Interviewer: The target is 4a-hydroxytetrahydrobiopterin dehydratase from a Gammaproteobacteria bacterium: MNDLKRSGEAIRLLAGGDCVPRDGNYRLLSPVEGKAMLQHLPAVWRIEDQGTGKCLQRVYSCSEYTQAAAFTQQVATLAEQVNHHPRLVLEWRQLTVEINTHAVGGLAIGDFVFAARTELLGEQLGLTNEPG

The starting antibody Fv, numbered sequentially along each chain: VH: EVQLQESGPSLVKPSQTLSLTCSVTGDSITNGRWSWIRKFPGNKLEYMGYIFFFDNTYYHPSLKSRISITRDTSKNQYYLQLNSVTTEDTATYYCARGNGDYWGQGTSVTVSS VL: DIVLTQSPATLSVTPGDSVSLSCRASQSVQIFFHWYQQKSHESPRLLIKYASSLASGIPSRFSGSGSGTDFTLSINSVETEDFGMYFCQQSVKRPFTFGGGTKLEIK

Co-folded model of the target and the binder:
Amino acid sequence: MNDLKRSGEAIRLLAGGDCVPRDGNYRLLSPVEGKAMLQHLPAVWRIEDQGTGKCLQRVYSCSEYTQAAAFTQQVATLAEQVNHHPRLVLEWRQLTVEINTHAVGGLAIGDFVFAARTELLGEQLGLTNEPG
Amino acid sequence: EVQLQESGPSLVKPSQTLSLTCSVTGDSITNGRWSWIRKFPGNKLEYMGYIFFFDNTYYHPSLKSRISITRDTSKNQYYLQLNSVTTEDTATYYCARGNGDYWGQGTSVTVSS
Amino acid sequence: DIVLTQSPATLSVTPGDSVSLSCRASQSVQIFFHWYQQKSHESPRLLIKYASSLASGIPSRFSGSGSGTDFTLSINSVETEDFGMYFCQQSVKRPFTFGGGTKLEIK
């Protein structure tokens, strides 16, 4: 009960932050901090360990290839506006979004802000948090 | 119900530091975005900055050299400090949560010798 | 900086009229866009968040539409308590900016 309500409210509050610190003053989140921030996102988001550091990842499943492509374009537009660029993999009706902060070799608060903003864009396109 | 209340001086002399306090009830200031916004004479609004998760801060570029936003979680209060004020800093100052879903009542600050 | 241009600057109406207020962004803000109301001697109040989502406690006669650069706040059947200032705001890109406002006044 509280998880569903808190996820929706936490997404809104989290999305309001800045994806990139103004002075490039990035802060690497500890594993405990990263796990705590993950609680503010839908449960389908995961922290994955890449060889060069941790990243934040989700797969979006869409009903049509064109819906997935349109969503990809919206995420790419956001990335350019905030100067924070995820890895985007469009395959068939799925978009994989993979986010980290290279400058710290892992996750910073801005990665979670970006993920929350991506969730709001998905809501506008009718995307759900249902498993694919 | 979330409530925010600004407090501080209503008159500050040029070159001094403006210090304001936002007291918050009904929510914890440790999470999310807690902002300072000011309204100039003539109805112009300026988003001054905020404090966020893990004390991450954002400041308006025109204010960056002289603004500081901090918080005291034990008092559930957050603060604005604006150094070296001029008459152009005369405004009503508001504290606000998130996208402004809750605002304080505002405090009028005049910078005058 | 993203400039938000509100029009008209002043809108004079009779209670019961339906109106639309416009805000145009100098570059796309996608849906990271909000509307506020400020009545005389009061603090601003959030009306619409993320372009089209009605804020808690706001009457259903208010609605928001648009995405990208062109946004509209609509008030269906203006009531006497609706007169005051209306501001738009973007939160996609720093610095976060407000429009110059539209004054809604009684005719």

Designer: All structures and outcomes here are computed, not measured.

Interviewer: The first mutant combines heavy-chain Tyr50Phe and light-chain Phe32Lys. Tyr50 hydrogen-bonds to the target's Asp18 backbone, and Phe32 packs against its Leu78, Arg117 and Leu121. How does predicted affinity compare with the start?

Designer: It falls far short, with no reliable pose. Losing a hydroxyl could hurt, as could placing a positive charge among leucines and an arginine.

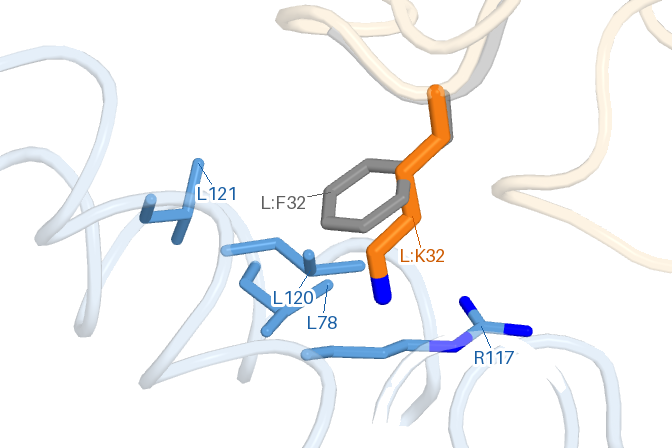
Light-chain Phe32Lys overlaid on the earlier pose near target Leu78, Arg117 and Leu121, with the old side chain gray, the new orange and target residues blue. Dashes in these pictures mark polar contacts in a single prediction; some don't hold up in repeat predictions, and the text doesn't count them.

Interviewer: Next come heavy-chain Phe52Tyr and Phe54Met with light-chain Phe32Leu and Tyr50Phe. On the target, Phe52 touches Leu14, Gly17, Ile109 and Val113; Phe54 touches Leu29, Glu33, Met37 and Ile109; Phe32 sits against Leu78, Arg117 and Leu121; and Tyr50 meets Arg12 and Leu120. What is the expected outcome?

Designer: Likely severely impaired, again without a trustworthy pose. These conservative substitutions may together spoil a close fit, but none can be singled out.

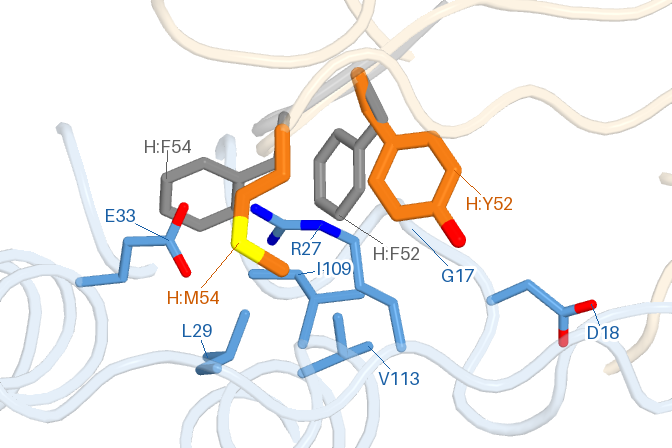
Heavy-chain Phe52Tyr and Phe54Met overlaid on the earlier pose near target Leu29, Glu33, Ile109 and Val113.

Interviewer: Heavy-chain Arg33, in CDR-H1, rests on target Gly16 and hydrogen-bonds to its backbone. Verdict on Arg33Gln?

Designer: Predicted to be beneficial, so it becomes the running best. Glutamine keeps both contacts, which leaves the gain unexplained. Perhaps a smaller, neutral donor suits this stretch of backbone.

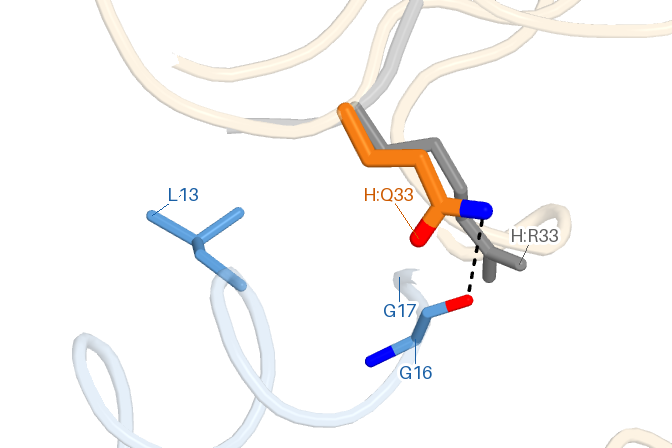
Heavy-chain Arg33Gln beside target Leu13, Gly16 and Gly17.

Interviewer: Heavy-chain Thr57 only grazes target Arg22. How does Thr57Gly compare with the running best?

Designer: The predictions match closely, and it isn't kept. Glycine also grazes Arg22, while heavy-chain Asn56 gains contact with target Ile109. The threonine side chain probably contributes little.

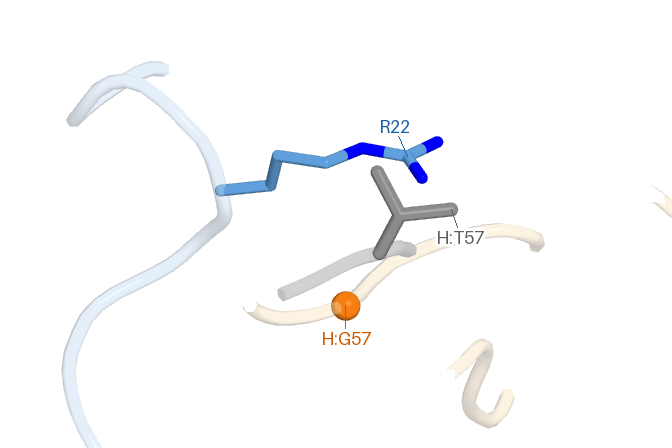
Heavy-chain Thr57Gly near target Arg22.

Interviewer: Heavy-chain Phe52 covers the target patch around Leu14 and Val113, and light-chain Tyr50 lies against target Arg12 and Leu120. What is expected of Phe52Leu with Tyr50Asn?

Designer: Binding is likely impaired. Leucine retains only Ile109, and asparagine scarcely reaches the target. Both seem too small to replace the rings, despite a few contacts gained elsewhere.

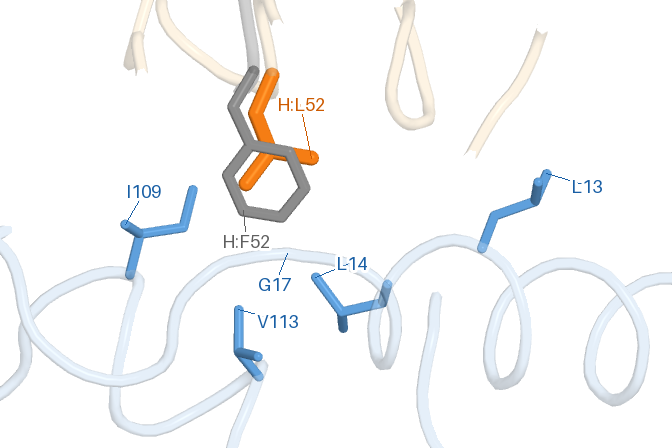
Heavy-chain Phe52Leu near target Leu14, Gly17, Ile109 and Val113.

Interviewer: Now heavy-chain Phe52Ile and Phe53Trp with light-chain Phe32Tyr and Val92Trp. Phe52 and Phe53 share target Leu14 and Ile109, and Phe53 also reaches Met37 and His40. Phe32 and Val92 both meet target Arg117, with Val92 also touching Gln81. Verdict?

Designer: Highly detrimental in the prediction, with no dependable pose. Three side chains grow and one loses its ring, so crowding or lost packing could be responsible.

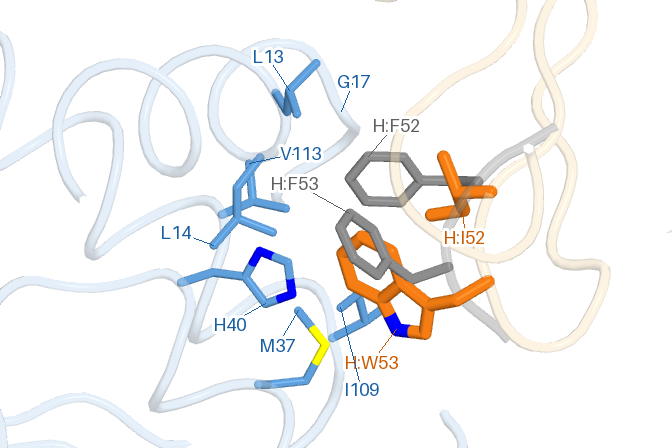
Heavy-chain Phe52Ile and Phe53Trp overlaid on the earlier pose near target Leu14, Met37, His40 and Ile109.

Interviewer: Take heavy-chain Gly32Lys, Phe53Leu and Phe54Val with light-chain Phe32Trp. Gly32 brushes target Leu13, the heavy-chain rings share target Met37 and Ile109, and Phe32 lies against target Leu78, Arg117, Leu120 and Leu121. How does this mutant compare?

Designer: Predicted affinity falls far below the running best. Lysine packs against Leu13 and tryptophan keeps the old ring's partners, but leucine loses Leu14 and His40, and valine only skims target Arg27. Hydrogen bonds to target Gly16 and Arg117 also disappear. Reduced heavy-chain packing is a plausible cause.

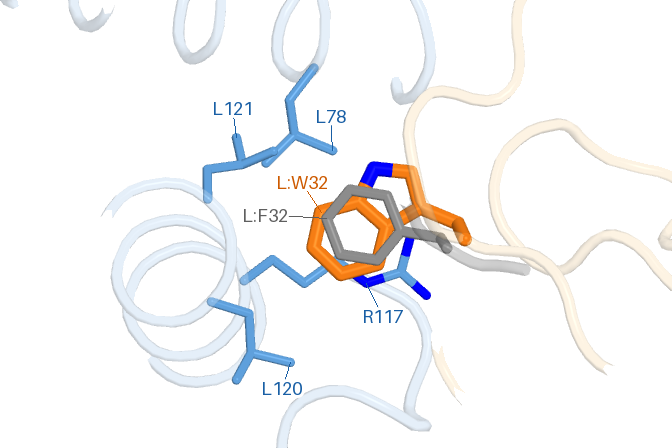
Light-chain Phe32Trp among target Leu78, Arg117, Leu120 and Leu121.

Interviewer: Heavy-chain Phe54 spans target Leu29, Glu33, Met37 and Ile109, while light-chain Val92 touches target Gln81 and Arg117. What is the expected result of Phe54Ile with Val92Tyr?

Designer: Likely greatly impaired, and no convincing pose emerges. Either the lost ring or the added one could be responsible.

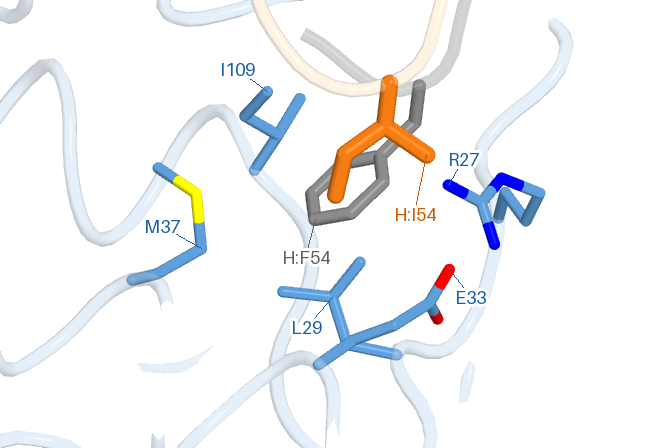
Heavy-chain Phe54Ile near target Leu29, Glu33, Met37 and Ile109.

Interviewer: And the verdict on heavy-chain Phe54Ile alone, starting from those same contacts?

Designer: Strongly detrimental, as modelled. Isoleucine keeps target Glu33 and Ile109 but loses Leu29 and Met37, and heavy-chain Gln33 loses its bond to target Gly16. This substitution suffices for a large loss, suggesting that the site needs the ring's reach as well as hydrophobicity.

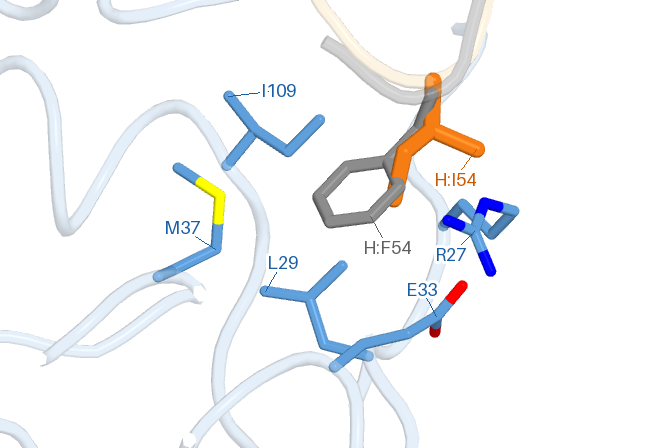
Heavy-chain Phe54Ile alone, with target Leu29, Glu33, Met37 and Ile109.

Interviewer: Heavy-chain Tyr58 has no consistent target contact. Light-chain Val92 packs against target Gln81, and its backbone bonds to Arg117. How do Tyr58Gln and Val92Leu fare together?

Designer: They are predicted to outperform the running best, and both carry forward. Leucine keeps valine's contacts. Glutamine reaches target Asp18, Pro21 and Arg22 and bonds to the Val20 backbone. Target Asp18 loses a salt bridge with light-chain Arg94 but gains a hydrogen bond from heavy-chain Tyr50. Better engagement of this loop may help, though neither substitution is isolated.

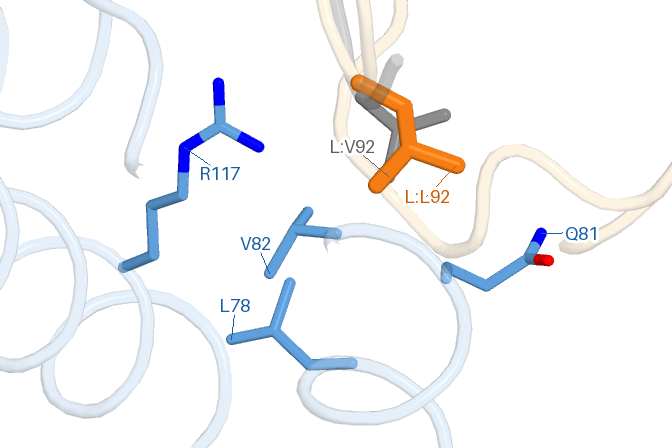
Light-chain Val92Leu near target Leu78, Gln81, Val82 and Arg117.

Interviewer: Heavy-chain Gln58 now sits on that loop, and the backbone of light-chain Ser91 bonds to target Arg117. What is expected from Gln58Tyr with Ser91Thr?

Designer: Likely comparable binding, so the running best stands. Threonine keeps the backbone bond. Tyrosine gives up the loop contacts, but the Arg94 salt bridge returns. The loop may accept either arrangement, so Gln58 looks dispensable here.

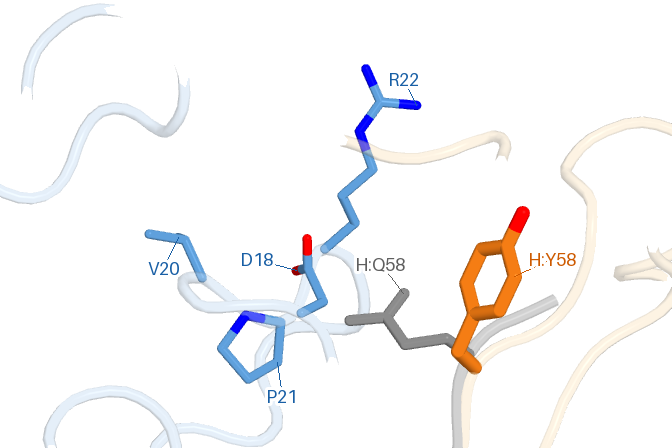
Heavy-chain Gln58Tyr near target Asp18, Val20, Pro21 and Arg22.

Interviewer: Heavy-chain Phe54 still covers target Leu29 and Met37, and light-chain framework Lys49 touches the similarly charged target Arg12. Verdict on Phe54Ile with Lys49Arg?

Designer: Predicted to be very detrimental, and the pose changes. Isoleucine lands on target Leu120 and Gln124, while arginine forms a salt bridge with target Asp23. Since Phe54Ile is damaging alone, this says little about Arg49.

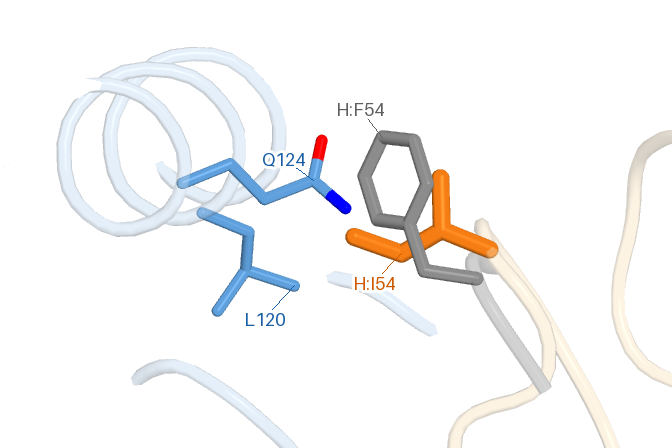
Heavy-chain Phe54Ile by target Leu120 and Gln124, with the old binder overlaid on the new pose.

Interviewer: Consider light-chain Tyr50His, Ser91Thr, Arg94Gln and Phe96Tyr. On the target, Tyr50 touches Leu120 and bonds to the Arg12 backbone, Ser91 bonds to Arg117, Arg94 to Asp18, Val20 and Pro21, and Phe96 rests on Asp18. How does this compare?

Designer: It surpasses the running best in predicted affinity, and all four are kept. Histidine packs against Arg12 and Leu120, its backbone bonding to target Gln124, and threonine retains Arg117. Glutamine bonds to Asp18 and target Arg22, while the new tyrosine bonds to Asp18 and the target's Gly16 and Gly17 backbones. Heavy-chain Gln58 loses its Val20 bond. The richer polar network and one less positive charge near Arg22 may help, but the credit belongs to the set.

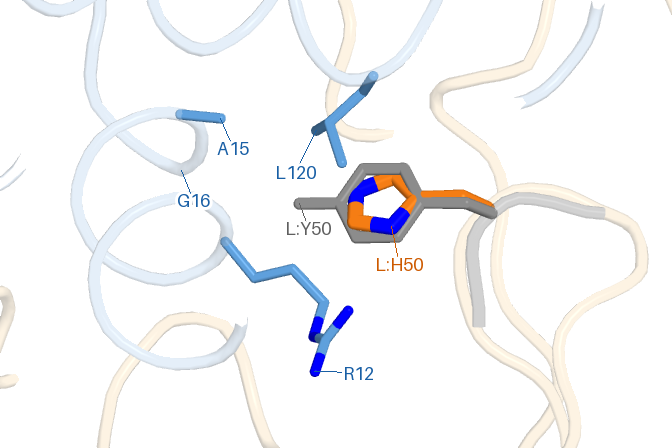
Light-chain Tyr50His near target Arg12, Ala15, Gly16 and Leu120.

Interviewer: Heavy-chain Gln33 still touches and bonds to target Gly16. What is the expected outcome of Gln33Arg?

Designer: Likely impaired, so glutamine stays. Arginine keeps both contacts, but heavy-chain Gln58, Arg97 and Asn99 lose theirs with target Arg22, Leu13 and Gly16, respectively. Its bulk or charge may unsettle its neighbours. The predictions prefer glutamine in both backgrounds.

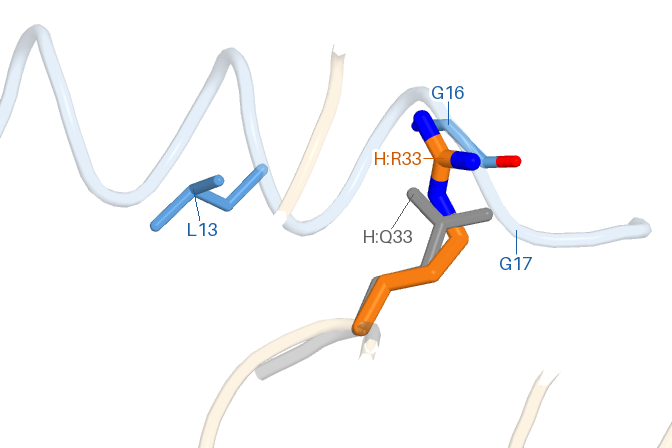
Heavy-chain Gln33Arg beside target Leu13, Gly16 and Gly17.

Interviewer: Which design is best overall?

Designer: The one carrying heavy-chain Arg33Gln and Tyr58Gln with light-chain Tyr50His, Ser91Thr, Val92Leu, Arg94Gln and Phe96Tyr. It is predicted to bind far better than the start, with a confidently modelled interface.

Its sequence: VH: EVQLQESGPSLVKPSQTLSLTCSVTGDSITNGQWSWIRKFPGNKLEYMGYIFFFDNTQYHPSLKSRISITRDTSKNQYYLQLNSVTTEDTATYYCARGNGDYWGQGTSVTVSS VL: DIVLTQSPATLSVTPGDSVSLSCRASQSVQIFFHWYQQKSHESPRLLIKHASSLASGIPSRFSGSGSGTDFTLSINSVETEDFGMYFCQQTLKQPYTFGGGTKLEIK

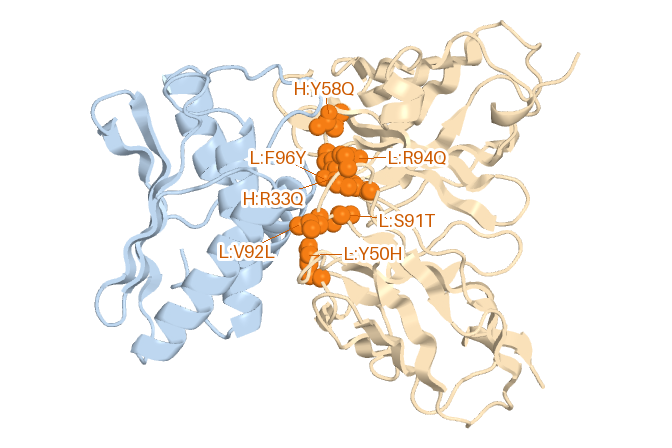
The final complex, with the target pale blue, the binder pale orange and side chains differing from the start as orange spheres.

Interviewer: What does this target want from a binder?

Designer: The predictions favor phenylalanines at heavy-chain 52, 53 and 54, covering the target's hydrophobic surface around Leu14, Met37 and Ile109, and at light-chain 32, against target Leu78, Arg117 and Leu121. Only Phe54's importance is shown in isolation.

Along the target's Gly16 to Arg22 stretch, they favor neutral hydrogen-bonding side chains: heavy-chain Gln33 most clearly, alongside heavy-chain Tyr50 and Gln58 and light-chain Gln94 and Tyr96. Light-chain 91 and 92 hold target Arg117 through their backbones and accept threonine and leucine, while histidine fits at light-chain 50.

They argue against trading the heavy-chain rings for smaller aliphatic residues and against arginine at heavy-chain 33. Large aromatics at light-chain 92 are suspect too, though they appear only alongside other substitutions.